# A nanobody on a bacterial nucleotidyltransferase domain: the interface, swap by swap

The target is a bacterial nucleotidyltransferase domain-containing protein, possibly a single domain of a longer chain: MAADLKTISETIKNYANDVRHVMPVDKVILFGSYAKGTATEQSDIDICFFLQSFLGKRRVDILYELLELTHKYKGVYFEPTVFPTEEIERGNPFVQEILRTGIEL

The binder is a nanobody, which started as: QVQLQESGGGLVQAGGSLRLSCAASGSISDFRSMGWYRQAPGKQRELVAVITTVGTFYADSVKGRFTISRDNAKNTVYLQMDSLRPEDTAVYYCNARDKERYTEQYWGQGTQVTVSS

The two are predicted to dock like this:
Amino acid sequence: MAADLKTISETIKNYANDVRHVMPVDKVILFGSYAKGTATEQSDIDICFFLQSFLGKRRVDILYELLELTHKYKGVYFEPTVFPTEEIERGNPFVQEILRTGIEL
Amino acid sequence: QVQLQESGGGLVQAGGSLRLSCAASGSISDFRSMGWYRQAPGKQRELVAVITTVGTFYADSVKGRFTISRDNAKNTVYLQMDSLRPEDTAVYYCNARDKERYTEQYWGQGTQVTVSS
């Protein structure tokens, strides 16, 4: 890992908190290589947001907003994804894997 | 069993104000959010505002004009609607989302708001 793990962890938490201030977040889960401890400098930071409501917006519009919020974080590449909170209970295999292997922020 | 009862709708001139109320039967601690939706004739029901345990969030079309608030002692959510416009004319529905069962939602019967010019 080229970057200081403490600095990367702080960056991840700061991004999650930025999102919490602009949309109704129920859960944030770090997953993928950063959650498993196998990340390299080339790894994207996989982060999943569960929202109570998309506020009448399409999923793609929410994703654009999530990506716009990443631009201030130099030296890292976030790969955000988003689901309605209801998906936690709906058996979506991708969501269940995220919940099983991820770290709640 | 959860029941939601809206009140406070009516006829108002453009630029005026109304305050909607929604009283919930049952514990308000059983909800992760309460909110307001609206449906104009011939249109789909759309979100207006939602209040959660962490904050309030609004549709862009009402930001700065509408305010959602909650009185936990009365199990009641309010929508203060200021600077009303004819396009705000709709049936307004109260909504609540279950705290523990993420797929469970509850709806009121609706209250008519009519804004004349």

## The site and the starting contacts

Residues are numbered sequentially along each chain, so the nanobody numbers follow no antibody scheme. Structures and outcomes alike are computed: every effect described here comes from how a structure prediction model scored the interface, and no experiment has tested any of them.

The target surface combines several kinds of chemistry. One helix and the loop after it offer Arg20, His21, Val22, Met23 and Pro24. A neighboring strand adds Asp26 and Lys27, a loop brings Gln52, Ser53 and Leu55, and a second helix carries Thr85, Glu86, Ile88 and Glu89.

In the starting model, the binder's Arg32 (CDR1) formed a salt bridge with Asp26, and Ser33 beside it hydrogen-bonded to Gln52. Phe57 (CDR2) lay against Val22, Met23, Pro24 and Leu55, and the framework residue Leu47 also touched Leu55. In CDR3, Arg97 paired with Glu86, Tyr102 sat against Thr85, Ile88 and Glu89 with a backbone hydrogen bond to Glu89, and Thr103 rested on Glu86.

## CDR1 and CDR3 across the strand and the second helix

The first mutant combined Arg32→Leu/Tyr102→Phe/Thr103→Gln, one swap in CDR1 and two in CDR3. Predicted affinity was essentially unchanged, so the working design stayed as it was. Leu32 still lay against Asp26 but could not form a salt bridge. Phe102 touched Lys27, Thr85 and Ile88, without the backbone hydrogen bond to Glu89, and Gln103 only grazed Ile88 and Glu89. Arg97 switched its salt bridge from Glu86 to Asp26, which may have offset the charge lost at position 32.

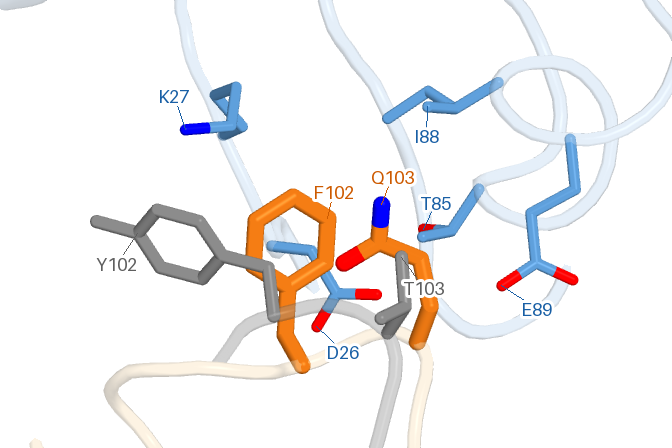
Tyr102→Phe and Thr103→Gln in close-up, with the old side chains gray, the new ones orange and the target's Asp26, Lys27, Thr85, Ile88 and Glu89 blue; the old binder is laid onto the new pose. Each close-up shows one of several predicted models, with close polar atoms joined by dashes; a bond that most other predictions lack is treated as absent in the text.

The next mutant carried a single CDR3 swap, Glu104→Leu. It was superior by the score and became the new working design. Neither side chain held a steady contact with the target, and the only listed gain was Val50 (CDR2) reaching Pro24. The contacts therefore do not explain the result. One possibility is that the swap removed a negative charge from a loop facing the acidic Glu86 and Glu89.

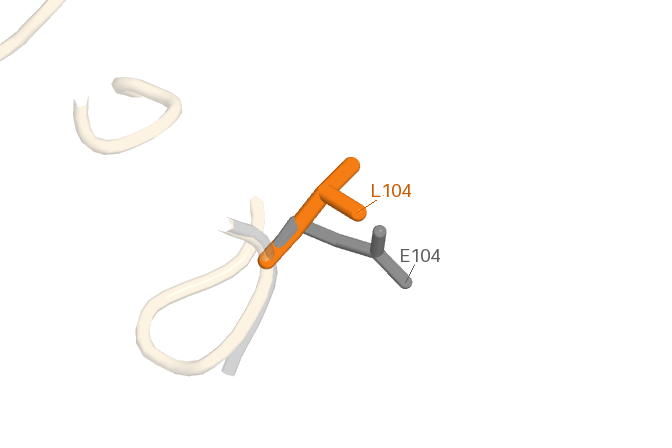
Glu104→Leu in close-up, with the old binder laid onto the new pose and no target residue close enough to be drawn.

## Ser33, Arg97 and the Gln52 loop

Ser33→Leu/Val54→Ala/Thr103→His placed one swap in each CDR. The predicted loss was large, and the working design was kept. Before the change, Ser33 hydrogen-bonded to Gln52, Val54 made slight contact with Arg20 and His21, and Thr103 both hydrogen-bonded to Glu89 and lay against it. The model no longer placed the mutant with confidence, so no new contacts can be read. Leucine is much bulkier than serine, which may have mattered beside Gln52, but the three swaps cannot be separated here.

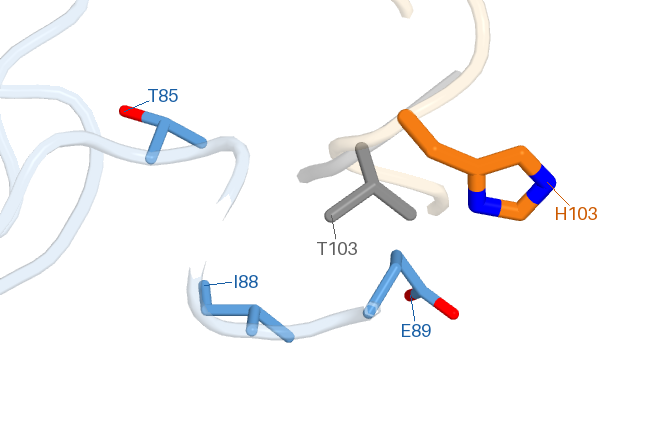
Thr103→His in close-up, with the target's Thr85, Ile88 and Glu89.

Tyr58→Val/Arg97→Asn/Tyr102→Gln altered CDR2 once and CDR3 twice. Predicted affinity fell, and the swaps were not carried forward. In the working design, Arg97 paired with Glu86 and lay against Gln52, Tyr102 rested on Lys27, and Tyr58 made only slight contact with Leu55. The mutant settled into a different pose: Asn97 lay against the target's Lys57, Gln102 hydrogen-bonded to the target's Arg58, and Val58 of the binder had no steady partner. Asparagine has no charge with which to replace the salt bridge to Glu86, a likely part of the cost, though the shared change of pose prevents a firm assignment.

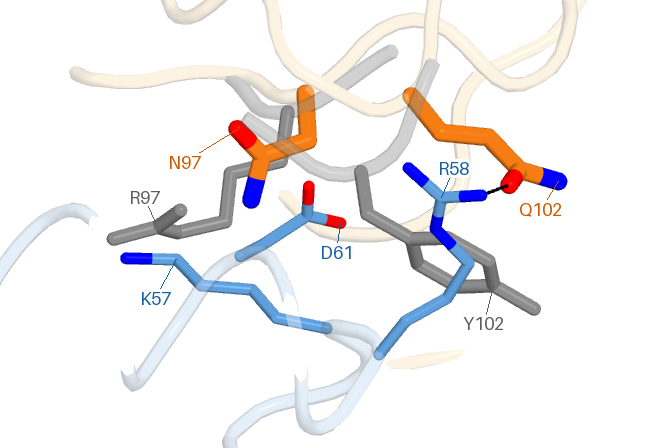
Tyr102→Gln and Arg97→Asn in close-up, with the target's Lys57, Arg58 and Asp61; the old binder is laid onto the new pose.

Arg97→Leu was then made alone in CDR3. It was far inferior by the score, and arginine was retained. Arg97 had been holding Glu86 through a salt bridge while resting against Gln52. With leucine, the prediction gave no dependable placement of the binder. Leucine carries no charge to pair with an acidic residue, which probably accounts for much of the loss.

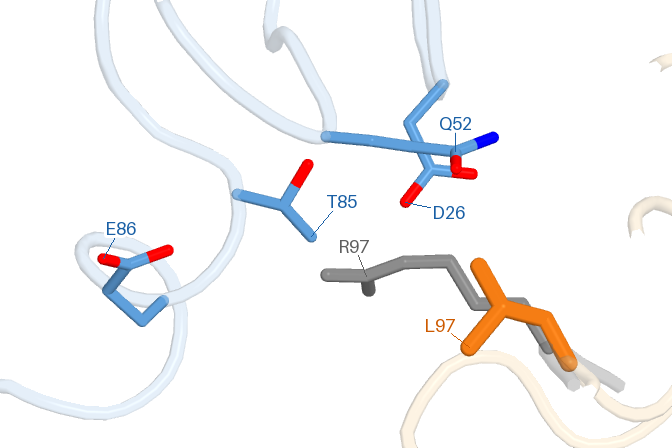
Arg97→Leu in close-up, with the target's Asp26, Gln52, Thr85 and Glu86.

Ser33→Met, a lone swap in CDR1, came next. Predicted affinity dropped sharply, and serine stayed. The small serine had hydrogen-bonded to Gln52; with methionine in its place, the model lost confidence in the binding pose. The likeliest reason is size, since methionine is far larger than serine.

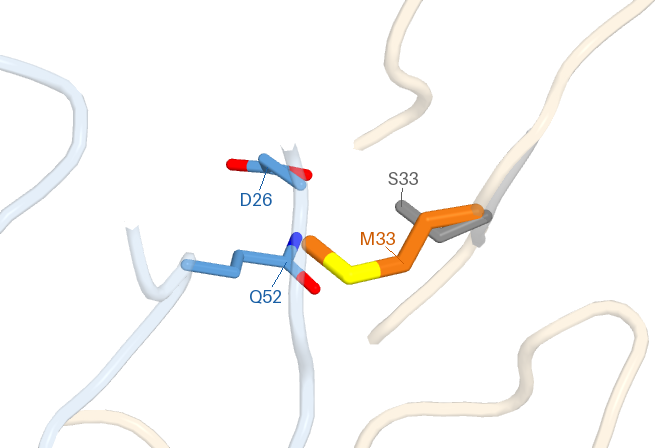
Ser33→Met in close-up, with the target's Asp26 and Gln52; the variant is laid onto the earlier design's pose.

## Position 102 beside Asp26 and Lys27

Tyr102→Leu was a single swap in CDR3. Predicted affinity was higher, and leucine entered the working design. Tyr102 had rested on Lys27 alone, whereas Leu102 touched both Asp26 and Lys27. Elsewhere, Val54 now lay against His21, and Arg97 gained a hydrogen bond to Gln52. A compact aliphatic side chain may suit this spot better than a large aromatic one, perhaps by resting against the hydrocarbon part of Lys27.

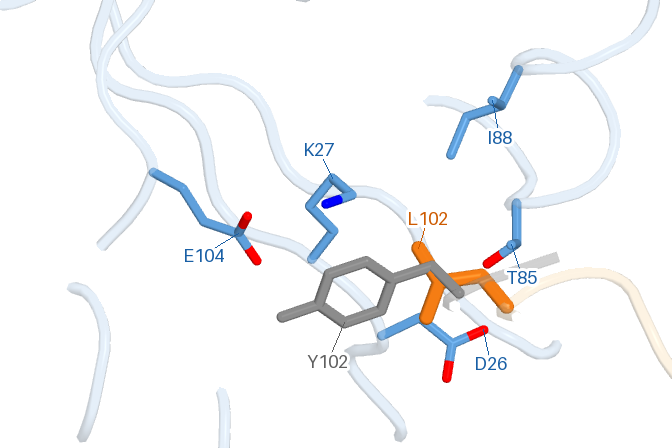
Tyr102→Leu in close-up, with the target's Asp26, Lys27, Thr85, Ile88 and Glu104.

Leu102→Ile tested another aliphatic residue at the same position. The score barely moved, so leucine was kept. Ile102 retained the contacts with Asp26 and Lys27 and added Thr85 and Ile88, while Arg32 also came to lie against Asp26. The extra contacts brought no predicted gain, and the similar size and greasiness of the two side chains probably explain why they were interchangeable.

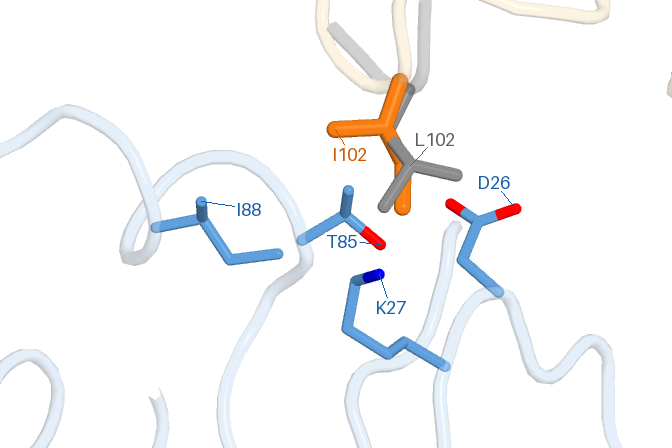
Leu102→Ile in close-up, with the target's Asp26, Lys27, Thr85 and Ile88.

## Arg32 beside Asp26

Arg32→Lys was a one-residue change in CDR1 that kept the positive charge. It was inferior by the score, and arginine remained. Arg32 had formed a salt bridge with Asp26. Lys32 still lay against that residue, but its side chain hydrogen-bonded to the backbone of Asp26 and the salt bridge was gone. Val50 also lost Pro24, and Arg97 lost its hydrogen bond to Gln52. The missing charge pairing is a plausible cause, alongside those losses elsewhere.

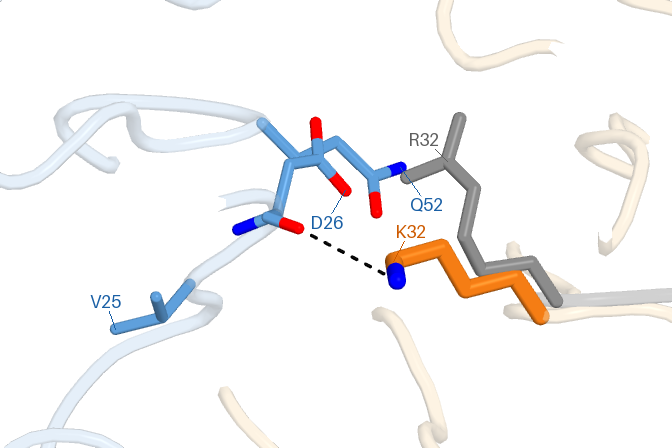
Arg32→Lys in close-up, with the target's Val25, Asp26 and Gln52.

## Phe57 and the apolar patch

Ser33→Arg/Phe57→Arg/Thr103→Ser again touched all three CDRs. A large predicted loss followed, and none of the swaps was adopted. Phe57 had covered His21, Val22, Met23, Pro24 and Leu55, while Ser33 hydrogen-bonded to Gln52 and Thr103 to Glu89. The mutant had no reliable predicted pose. Placing a charged arginine against the mostly apolar patch under Phe57 is a likely problem, but the bulky replacement at Ser33 could have been just as damaging, and the data do not divide the blame.

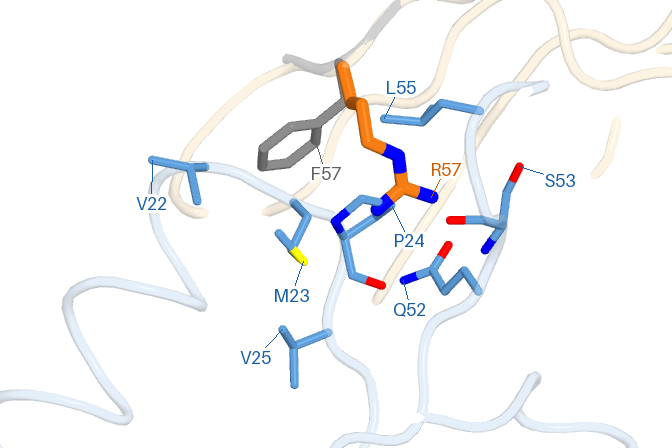
Phe57→Arg in close-up, with the target's Val22, Met23, Pro24, Val25, Gln52, Ser53 and Leu55; the variant is laid onto the earlier design's pose.

Phe57→Asp/Tyr58→Phe/Ala59→Asn changed three consecutive CDR2 residues. This was expected to hurt badly, and the working design did not change. Tyr58 and Ala59 had only brushed Leu55, so Phe57 was the one member of the trio with broad contact. Once more, the model could not settle on a placement. Aspartate is small and charged, a poor substitute for an aromatic ring on apolar residues, which makes position 57 the leading suspect without proving it.

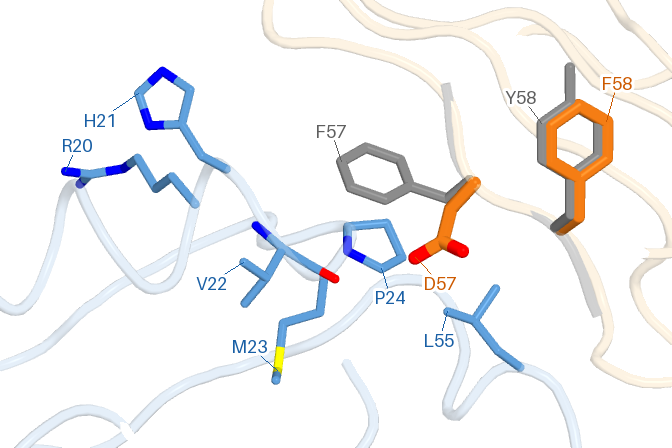
Phe57→Asp and Tyr58→Phe in close-up, with the target's Arg20, His21, Val22, Met23, Pro24 and Leu55; the variant is laid onto the earlier design's pose.

## The CDR2 tip at Arg20 and His21, and the edges of CDR3

Val54→Tyr/Asp98→Ser/Gln105→His joined a CDR2 swap to two in CDR3. There was a predicted gain, and all three swaps were carried forward. Val54 had touched His21; Tyr54 lay against both Arg20 and His21. Asp98 had no steady contact before or after its change to serine, and Gln105, which had brushed Glu86, gave way to a histidine with no steady contact. The gain came despite the loss of the Arg32 salt bridge with Asp26 and of two contacts by Val50 and Phe57. Tyrosine's larger surface may have helped, but this mutant cannot show which swap mattered.

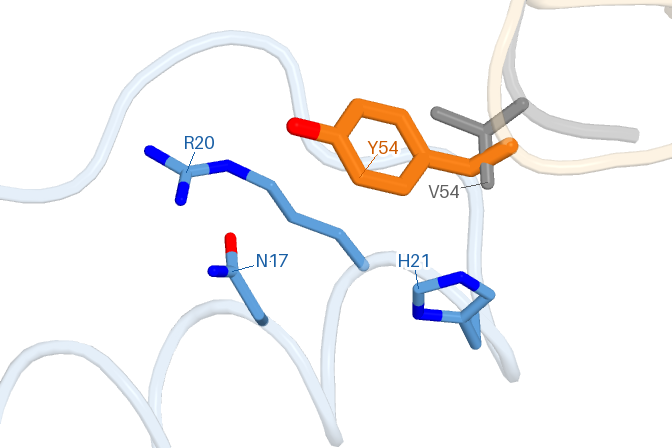
Val54→Tyr in close-up, with the target's Asn17, Arg20 and His21.

Arg32→Lys/Thr56→Ala/Lys99→Arg spread its changes over CDR1, CDR2 and CDR3. Predicted affinity held level, and the swaps were left out. Arg32 now made only slight contact with Asp26, so there was no salt bridge to lose; Lys32 hydrogen-bonded to that residue's backbone through its side chain. Positions 56 and 99 had no steady target contact in either version, which fits the small effect.

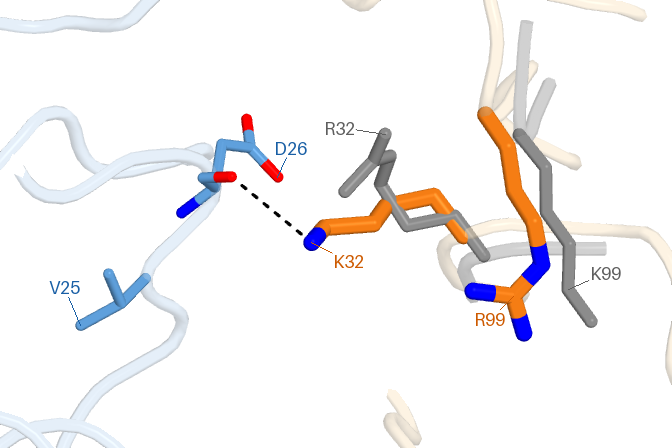
Arg32→Lys and Lys99→Arg in close-up, with the target's Val25 and Asp26.

Asn95→Leu was a single swap near the start of CDR3. Predicted affinity fell, and asparagine was kept. Both residues made only slight contact with Gln52, and Val50 even regained Pro24. The listed contacts do not account for the loss.

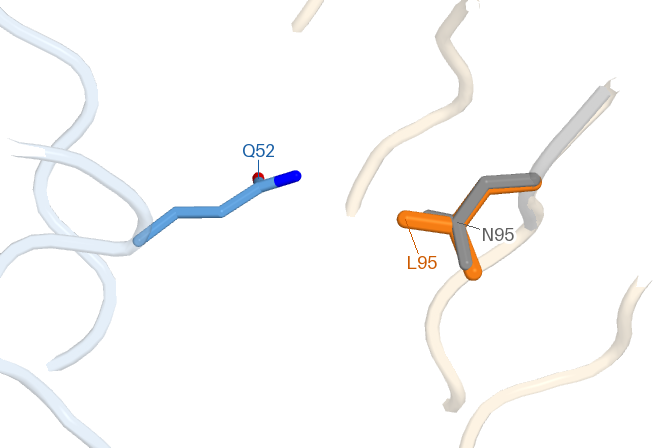
Asn95→Leu in close-up, with the target's Gln52.

Val50→Ile/Phe57→Ser/Thr103→Ser paired two CDR2 swaps with one in CDR3. The mutant was far inferior by the score and was set aside. Ile50 lay more firmly against Pro24 and Gln52 than Val50 had, and Ser103 kept the hydrogen bond to Glu89 but lost the packing there. Ser57 merely skimmed Val22, Met23, Pro24 and Leu55, where phenylalanine had packed closely on most of that patch. Serine's small, polar side chain probably left the patch poorly covered, although the other swaps may have contributed.

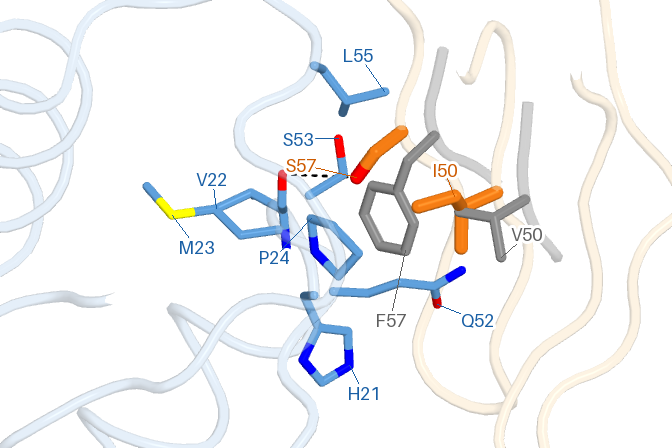
Phe57→Ser and Val50→Ile in close-up, with the target's His21, Val22, Met23, Pro24, Gln52, Ser53 and Leu55.

Arg32→Lys was also made alone in this version of the working design. The score was about the same, and arginine stayed. Lys32 replaced a slight contact with packing on Asp26 and a side-chain hydrogen bond to its backbone. With the salt bridge already absent, exchanging one positive residue for another probably had little left to disturb.

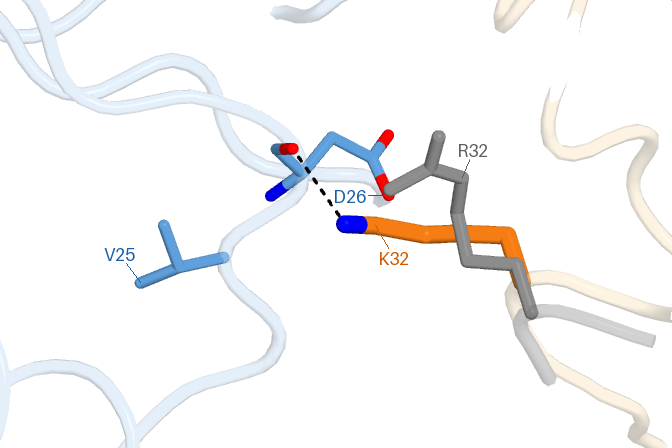
Arg32→Lys in close-up, with the target's Val25 and Asp26.

Lys99→Arg, alone in CDR3, made no clear difference to predicted affinity, and lysine was kept. Neither side chain had a steady target contact, and both are positively charged, so a neutral result is unsurprising.

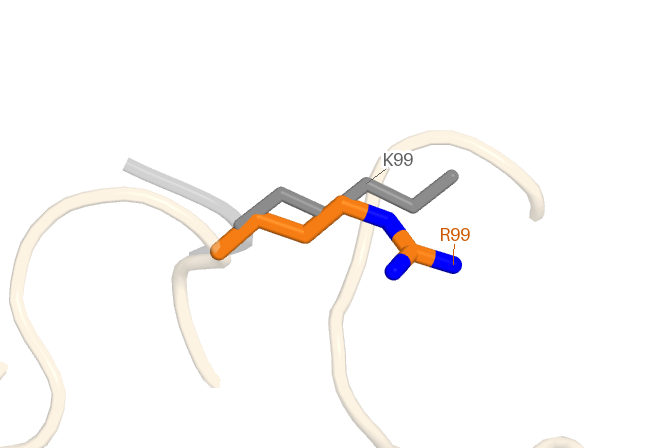
Lys99→Arg in close-up, with no target residue close enough to be drawn.

Tyr54→Asn, a lone swap at the CDR2 tip, left the score about level, and tyrosine stayed. Asn54 still lay against Arg20 but gave up His21. An aromatic ring therefore does not seem essential here, and the earlier gain at this position cannot simply be credited to tyrosine.

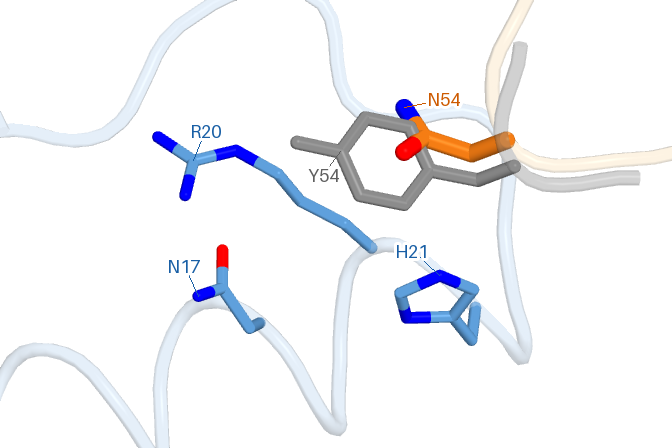
Tyr54→Asn in close-up, with the target's Asn17, Arg20 and His21.

## The best design and what this target wants

The best design carries Val54→Tyr, Asp98→Ser, Tyr102→Leu, Glu104→Leu and Gln105→His, and its predicted affinity is far higher than that of the starting nanobody: QVQLQESGGGLVQAGGSLRLSCAASGSISDFRSMGWYRQAPGKQRELVAVITTYGTFYADSVKGRFTISRDNAKNTVYLQMDSLRPEDTAVYYCNARSKERLTLHYWGQGTQVTVSS

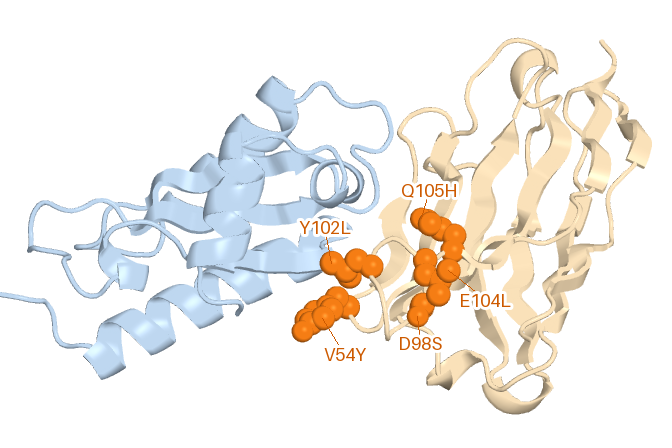
The whole final complex, with the target pale blue, the binder pale orange and the side chains that differ from the start shown as orange spheres.

In this model, Ser33 and the framework residue Tyr37 hydrogen-bond to Gln52, and Arg97 reaches both Gln52 and Asp26, the latter through a salt bridge. Leu47 covers the Gln52–Leu55 loop, and Thr103 hydrogen-bonds to Glu89.

The predictions favor a small serine at position 33: leucine, methionine and arginine all came with large losses, and methionine did so alone. They also favor arginine at 97, where leucine alone was very costly and asparagine appeared in a weaker combination. Phenylalanine at 57 looks like the apolar anchor on Val22, Met23 and Pro24; arginine, aspartate and serine there all accompanied large losses, though never in isolation.

At 102, leucine or isoleucine is preferred over tyrosine beside Asp26 and Lys27. Leucine is favored over glutamate at 104, and asparagine over leucine at 95, both without a clear explanation from contacts. Lysine cost affinity in the predictions at 32 only while arginine held its salt bridge with Asp26. Position 54 accepts tyrosine or asparagine equally, and 99 accepts lysine or arginine. Threonine at 103 is a sensible default, but its replacements were never tested alone.

What to avoid, then, is bulk at 33, loss of charge at 97 and, more tentatively, polar or charged replacements at 57. Counting contacts is also a poor guide: isoleucine at 102 added several without a predicted benefit, and Val50's contact with Pro24 came and went in better and worse designs alike.